# A nanobody against a Sphingomonas CopC domain-containing protein

The starting nanobody sat across several strands of its target, a CopC domain-containing protein from Sphingomonas, and reached onto the neighbouring loops. All structures and binding effects described here were computed, and it would take experiments to confirm them.

Target sequence: MRRLILSSAAAMLIAAPAFAHPDLVSSTPAADATVAPTNRVEITFSDKLTAQSVGATLEMVDMPGMRMAAPMKMKAATSVSTDGMTLIATTSKPLPKGTYKLTYHVASADTHGVDGDLAFTVQ

Starting design: QVQLVESGGGLVQAEGSLRLSCLVSGDEDLSSIPGWYRQAPGKQREFVARISRSGRLNYADSVRGRFTISKDNSKKTLYLQMGSLQPEDTAVYYCRLISDFLYWGQGTQVTVSS

Structure prediction before any mutation:
Amino acid sequence: MRRLILSSAAAMLIAAPAFAHPDLVSSTPAADATVAPTNRVEITFSDKLTAQSVGATLEMVDMPGMRMAAPMKMKAATSVSTDGMTLIATTSKPLPKGTYKLTYHVASADTHGVDGDLAFTVQ
Amino acid sequence: QVQLVESGGGLVQAEGSLRLSCLVSGDEDLSSIPGWYRQAPGKQREFVARISRSGRLNYADSVRGRFTISKDNSKKTLYLQMGSLQPEDTAVYYCRLISDFLYWGQGTQVTVSS
Repeated sequence: MRRLILSSAAAMLIAAPAFAHPDLVSSTPAADATVAPTNRVEITFSDKLTAQSVGATLEMVDMPGMRMAAPMKMKAATSVSTDGMTLIATTSKPLPKGTYKLTYHVASADTHGVDGDLAFTVQ
Repeated sequence: QVQLVESGGGLVQAEGSLRLSCLVSGDEDLSSIPGWYRQAPGKQREFVARISRSGRLNYADSVRGRFTISKDNSKKTLYLQMGSLQPEDTAVYYCRLISDFLYWGQGTQVTVSS
């Protein structure tokens, strides 16, 4: 008789001892803030980022006074600050009025990558 | 079509508790950025609580320690457990979802009497 009951062990994938994920410390725009037009989004992390392992997608998810058939992907360049602590997304022109979602992937040299997101509104 | 329907609001005495629910119907779910906002009379709508895509919980300073946000993905329901309620918590509470688009619920009134 073979019975494999392994389902209970899978719940323990959490919580290796504190690993140093790059955690979001602050951002500009701040999460859920309403700001004047800007062409720059910055997210500062708790750990130094690996510049080759970062990426971000910026999308407008609501446009005042208009129904959108799909989220509008904004053309944004991504980079890491000189001290390695900040993910920077820039557009060639200030963002138009709307609500935006920045979806990002970042990694540090001694951790696997972490996905996250940030939302803000431009008025 | 996507709808967010809040429930669980009402009149409660100070120091009381309420649990708000927000049911997401349609082609969306809670895999992105669900959150709660509120608007008191004569004030702007303000952030209350959010669950990020990574599962991190964020709270406004005014509610931290008293309110708990949670979700049940299988029921497509977002919750706000509100404890130690005070008259200044009186507001219309709105469910918000950001996925491909921004969605708002219609709001549910919470009134805290002293």

Numbering runs sequentially along each chain, without an antibody scheme. The binder's Tyr37, Phe47, Arg50 and Arg96 surrounded target Asp32, with both arginines forming salt bridges. CDR1 and CDR2 met target Asp117, while CDR3 lay over target Val61 and Lys101 and the loop from Met68 to Pro71.

Each trial was made from, and compared with, the best design so far, called the parent sequence.

## Trial 1: S99A

Ser99 in CDR3 hydrogen-bonded through its backbone to target Lys101. With alanine there, the design ranked about the same, and the parent sequence stayed. The bond persisted, which suggested that the serine hydroxyl contributed little.

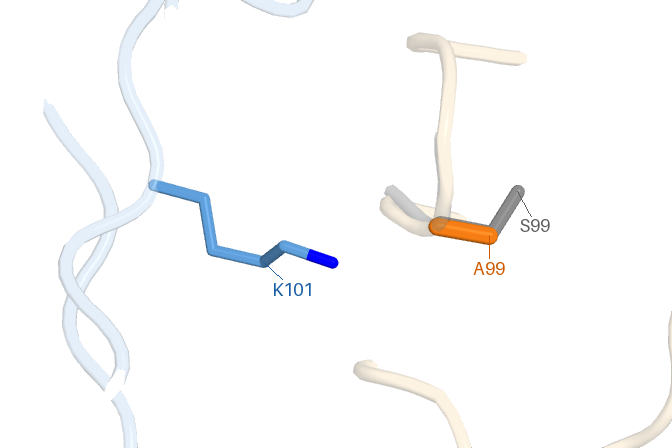
S99A beside target Lys101, with the old side chain gray, the new one orange and the target blue. The close-ups each come from a single predicted structure, whose polar contacts are dashed; the discussion ignores those that don't recur across predictions.

## Trial 2: I33F and F101Y

Ile33 in CDR1 rested against target Lys101 and Asp117, and Phe101 in CDR3 covered target Met68 through Pro71. Enlarging both gave a design that ranked worse and was dropped. Its placement was uncertain, though either the added ring or the added hydroxyl may have fitted poorly.

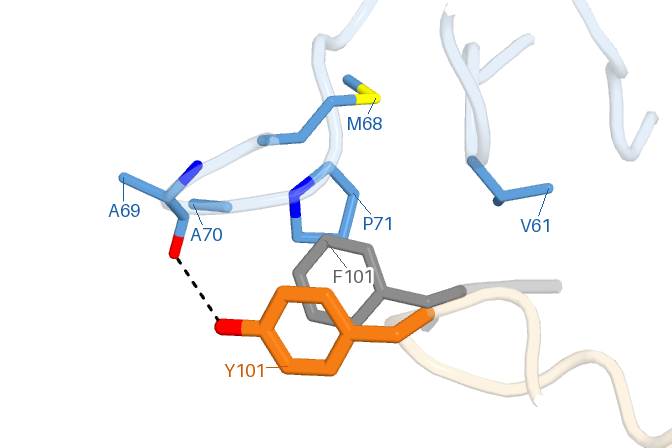
F101Y with target Val61 and Met68 through Pro71.

## Trial 3: R50L and I98M

Arg50 in CDR2 paired with target Asp32, while Ile98 in CDR3 touched target Val61 and Lys101. The double mutant ranked far worse and could not be placed reliably. Leucine cannot form a salt bridge, a plausible cost, but the flexible methionine could also have contributed.

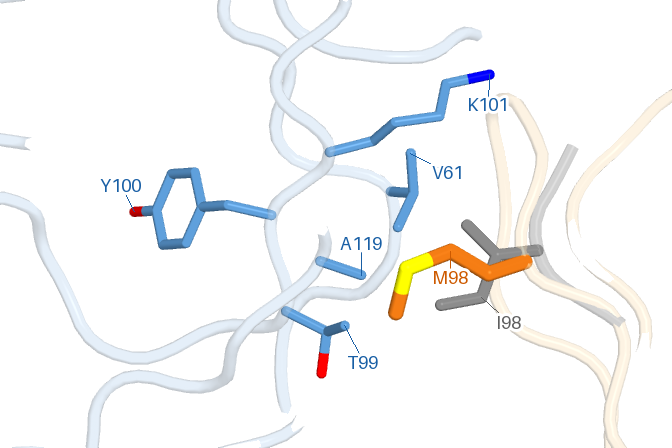
I98M laid onto the earlier pose, near target Val61, Lys101 and Ala119.

## Trial 4: R56I, I98N and L102Y

Besides Ile98, this trial changed Arg56 in CDR2, salt-bridged to target Asp23, and Leu102 in CDR3. That leucine shared a backbone hydrogen bond with target Val61 and leaned on target Asp62 and Thr99. The result ranked far worse. No dependable structure showed why, though a polar amide and a bulky ring might both disturb close aliphatic packing.

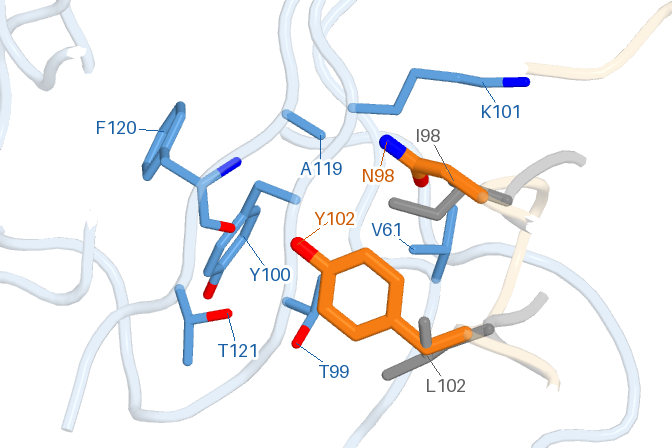
L102Y and I98N overlaid on the earlier pose, near target Val61, Thr99 and Lys101.

## Trial 5: R56Y and L102A

Tyrosine replaced the arginine facing target Asp23, and alanine replaced the leucine against target Asp62 and Thr99. This pair ranked far worse, with its position unresolved. Lost charge, lost packing or both could have been responsible.

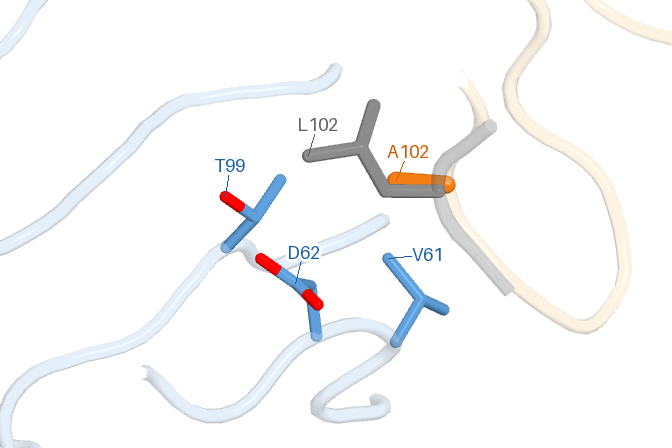
L102A with target Val61, Asp62 and Thr99.

## Trial 6: S99D

Binder Ser99, whose backbone bonded to target Lys101, became a negatively charged aspartate. Despite the nearby lysine, the design ranked worse, and no trustworthy arrangement emerged. Since alanine had been tolerated, the likely problem was the added carboxylate, perhaps repelled by the binder's own Asp100.

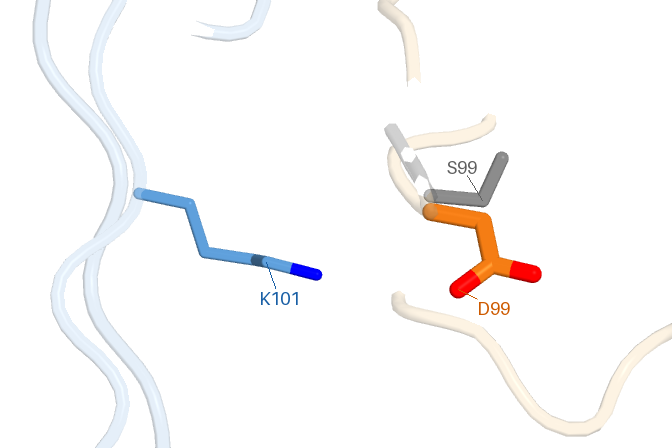
S99D beside target Lys101.

## Trial 7: R50F and F101S

Binder Arg50, the partner of target Asp32, became aromatic, while binder Phe101 gave up the ring lying on target Met68 through Pro71. The variant ranked far worse, leaving the starting design as the parent sequence. Its contacts were uncertain, but removing a salt bridge and a broad nonpolar surface together probably cost it support on separate target loops.

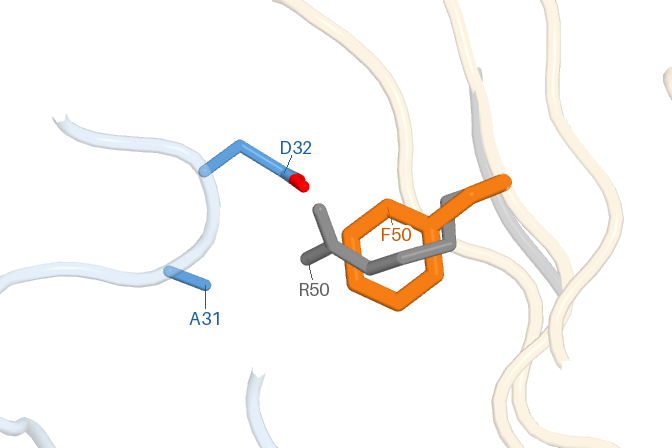
R50F laid onto the earlier pose, beside target Ala31 and Asp32.

## Trial 8: I98V

Binder Ile98, against target Val61 and Lys101, was shortened by one carbon. This design ranked better and became the parent sequence.

Val98 still touched target Lys101 but traded Val61 for Ala119. In CDR1, Ser32 gained hydrogen bonds to target Lys101 and Asp117, and Ile33 reached target Leu118. The smaller side chain, still branched and nonpolar, may have let CDR1 settle closer to the strands.

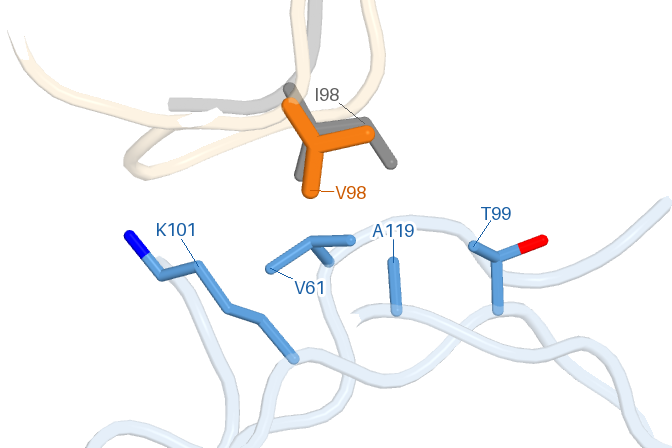
I98V among target Val61, Thr99, Lys101 and Ala119.

## Trial 9: S54E and F101A

Ser54 in CDR2 only grazed target Asp115, whereas binder Phe101 spread across target Met68 through Pro71. Changed together, they gave a design that ranked far worse and had no reliable placement. Alanine could hardly cover the ring's surface, and glutamate may have been repelled by the target aspartate.

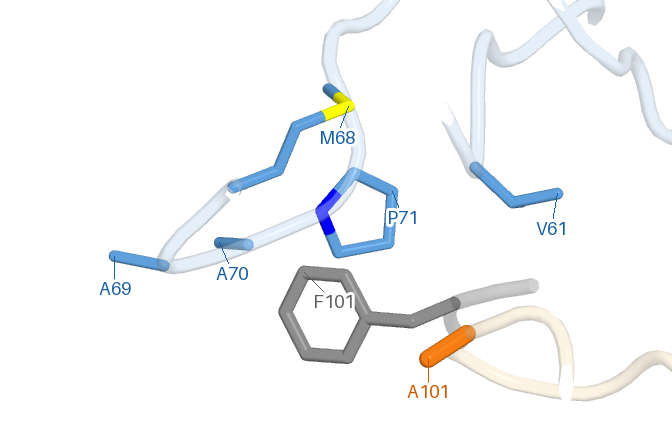
F101A with target Val61 and Met68 through Pro71.

## Trial 10: R53L, S54H and F101T

Arg53 in CDR2 lay against target Asp117 and bonded to it through the backbone. It was mutated along with its neighbour Ser54 and the loop-covering Phe101. The combination ranked far worse. With the geometry unclear, the missing ring was a reasonable suspect, but its effect could not be separated from the CDR2 changes.

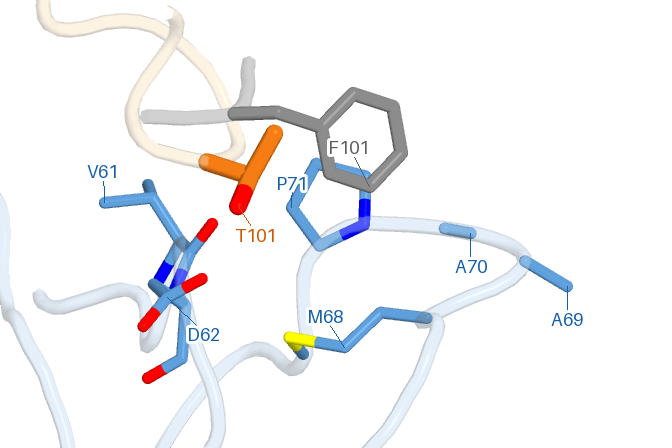
F101T overlaid on the earlier pose, near target Val61, Asp62 and Met68 through Pro71.

## Trial 11: I33M, R50W and V98Q

On the binder, Ile33 touched target Lys101, Asp117 and Leu118, Arg50 paired with target Asp32, and Val98 met target Lys101 and Ala119. The triple mutant ranked far worse, without a credible model of its contacts. It had given up a positive charge and two compact, branched side chains, any of which might have mattered.

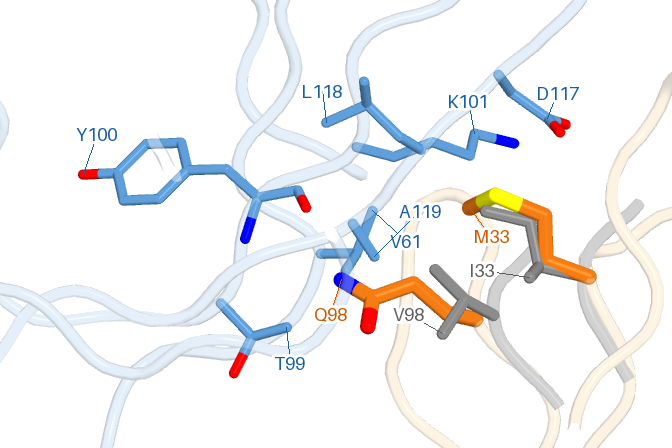
V98Q and I33M laid onto the earlier pose, near target Lys101 and Asp117 through Ala119.

## Trial 12: R53N and F101I

Asparagine replaced binder Arg53 at target Asp117, and isoleucine replaced binder Phe101 at the target's Met68 loop. This design ranked far worse, and how it sat remained uncertain. A branched hydrophobic group may be a poor substitute for a flat ring, although the second mutation clouded that reading.

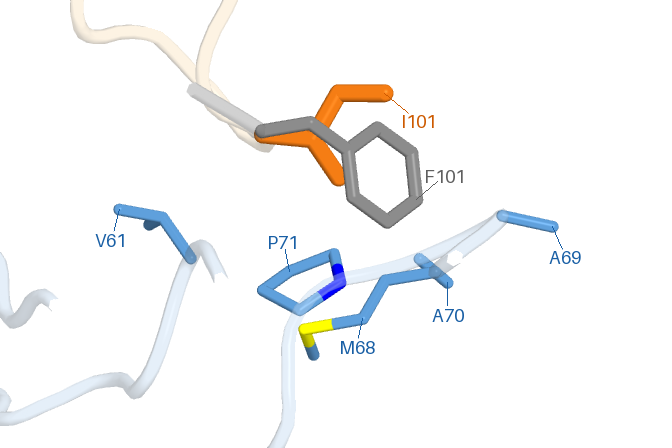
F101I with target Val61 and Met68 through Pro71.

## Trial 13: R56S and S99A

In the parent sequence, binder Arg56 now touched target Leu24 and hydrogen-bonded to its backbone, while binder Ser99 still bonded to target Lys101. The design with both shortened ranked better, and both mutations were kept.

Ser56 made no consistent target contact, and Ala99 retained the backbone bond, so the contacts did not explain the gain. S99A alone had been neutral, which pointed toward R56S, but that comparison came from an earlier parent sequence.

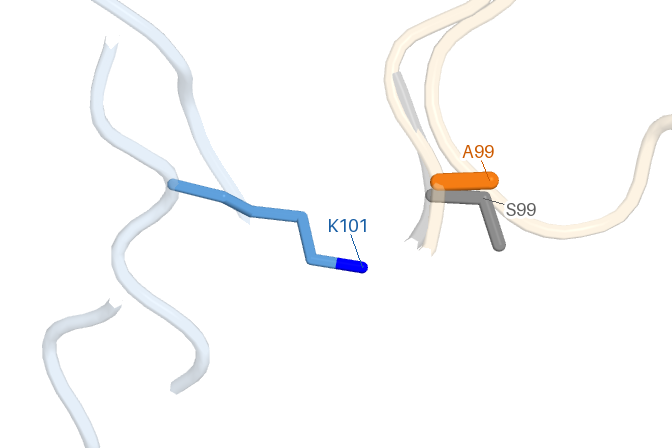
S99A next to target Lys101.

## Trial 14: F101Y

Binder Phe101, lying on target Met68 through Pro71, received a hydroxyl with nothing else changed. The design ranked worse. Tyr101 hydrogen-bonded to the backbone of target Ala69 and still touched Ala70 and Pro71, but its packing against Met68 and Ala69 was gone. The new bond apparently did not repay the lost nonpolar contact.

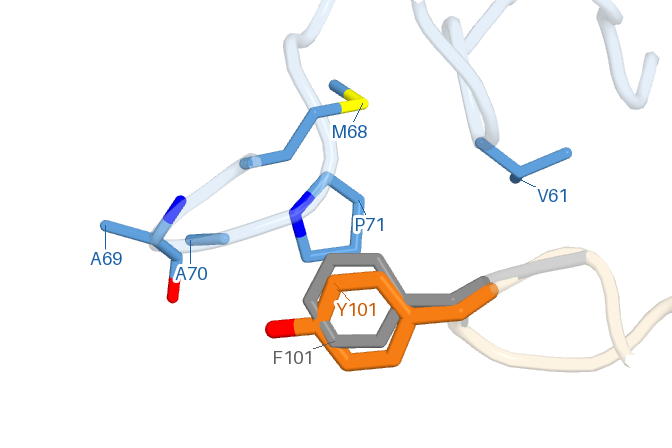
F101Y beside target Val61 and Met68 through Pro71.

## Trial 15: L102N

Binder Leu102, bonded backbone to backbone with target Val61 and resting on Asp62 and Thr99, became a similarly sized amide. This single mutation ranked far worse.

Asn102 kept those contacts and even added a hydrogen bond to target Asp62, while binder Ile33 lost a contact with target Ala119. The contacts alone hardly explained so large a drop. Stripping water from an amide is costly, so this site probably preferred a nonpolar group.

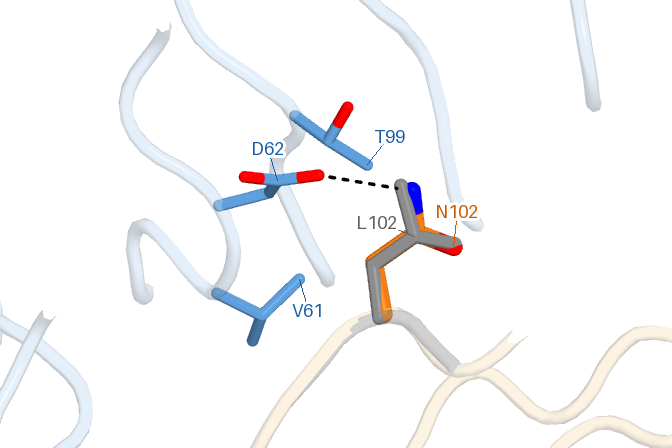
L102N with target Val61, Asp62 and Thr99.

## Trial 16: S32Q and F101V

Binder Ser32, hydrogen-bonded to target Lys101 and Asp117, grew longer, while binder Phe101 on the target's Met68 loop shrank. The pair ranked far worse and yielded no firm placement. Glutamine may have crowded the strands, and valine may have left the loop uncovered.

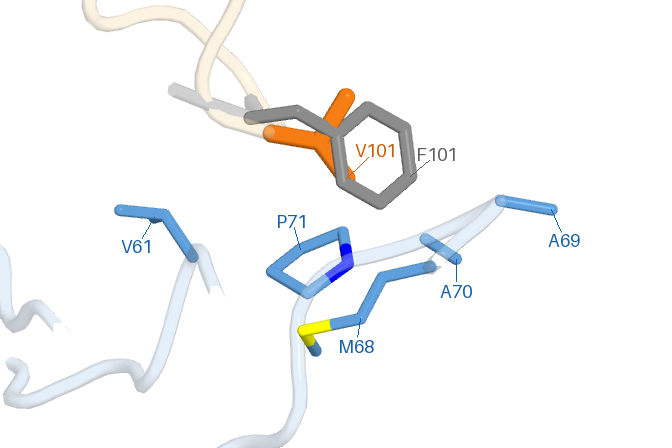
F101V with target Val61 and Met68 through Pro71.

## Trial 17: D100R

Asp100 in CDR3 touched target Pro71, and this mutation reversed its charge. The design ranked better and was carried forward.

Arg100 also touched Pro71 and formed no new salt bridge, while binder Phe101 lost contact with target Ala69. The contacts offered no clear reason for the gain. Positive charge may simply have suited a target site rich in aspartates.

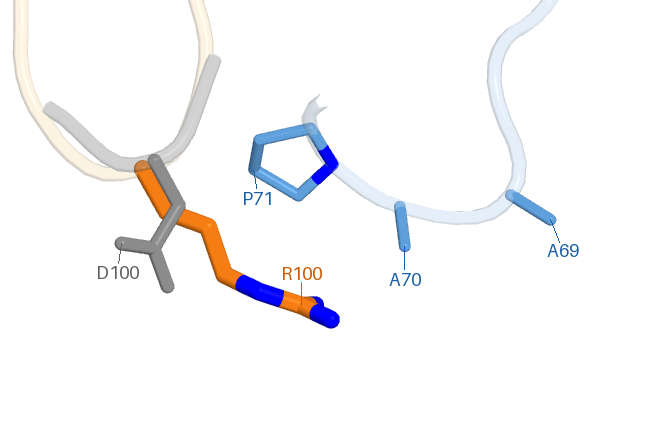
D100R beside target Ala69, Ala70 and Pro71.

## Trial 18: R100I

The binder's new Arg100, against target Pro71, was exchanged for isoleucine. That ranked worse, so arginine stayed. Ile100 touched the same proline, consistent with charge or side-chain shape mattering more here than the contact itself.

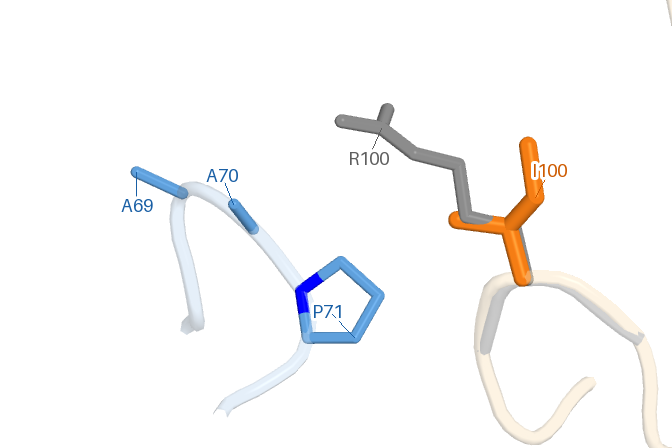
R100I beside target Ala69, Ala70 and Pro71.

## Trial 19: P34A, R53S and L57I

Pro34 in CDR1 and Leu57 in CDR2 had no lasting target contacts. Binder Arg53 lay on target Gly116 and Asp117, holding the latter by a salt bridge and a backbone hydrogen bond. The triple mutant ranked better, and all three mutations were kept.

Ser53 preserved the backbone bond and replaced the salt bridge with a side-chain hydrogen bond to Asp117. Binder Ser32 regained a bond to target Lys101, while Ala34 and Ile57 made no steady contact. The loops may have seated more comfortably, but no single mutation could be credited.

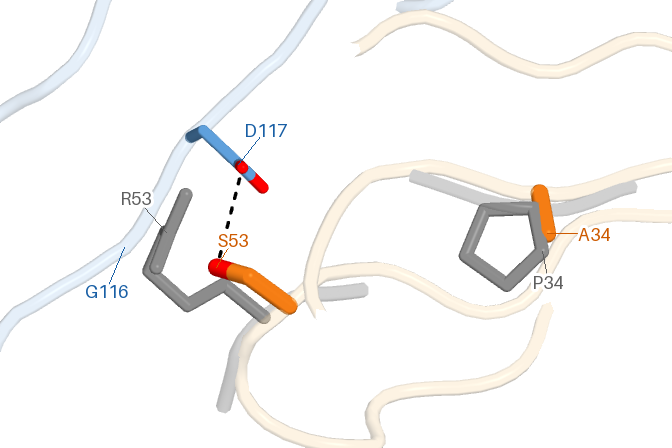
R53S and P34A with target Gly116 and Asp117.

## The final design and what this target wants

The best design came from trial 19 and ranked far better than the start, with a confidently predicted interface. It carried P34A, R53S, R56S, L57I, I98V, S99A and D100R.

Final design: QVQLVESGGGLVQAEGSLRLSCLVSGDEDLSSIAGWYRQAPGKQREFVARISSSGSINYADSVRGRFTISKDNSKKTLYLQMGSLQPEDTAVYYCRLVARFLYWGQGTQVTVSS

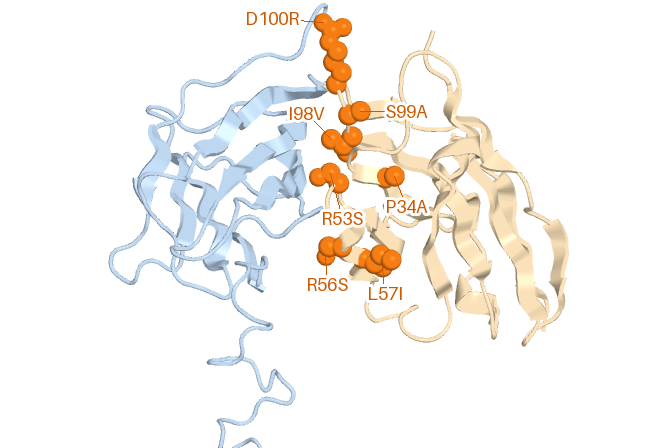
The final complex, with the target pale blue, the binder pale orange and side chains that differ from the start as orange spheres.

The predictions favored keeping binder Tyr37, Phe47, Arg50 and Arg96 around target Asp32, although none was mutated alone. On the target's strands, they favored branched nonpolar binder residues: Ile33, the compact Val98, and Leu102 with its backbone bond to target Val61. Small hydroxyl groups at binder Ser32 and Ser53 served target Lys101 and Asp117, and alanine sufficed at binder position 99, where the backbone made the bond. Against the target's Met68 to Pro71 loop, the preferred pair was Phe101 and a positively charged Arg100.

On the binder, the predictions disfavored aspartate at 99, isoleucine in place of Arg100, tyrosine at 101 and asparagine at 102. Every design that replaced Arg50, Phe101 or Leu102 ranked worse or far worse, usually with other mutations present. At binder positions 101 and 102, keeping nonpolar packing was favored over gaining a hydrogen bond.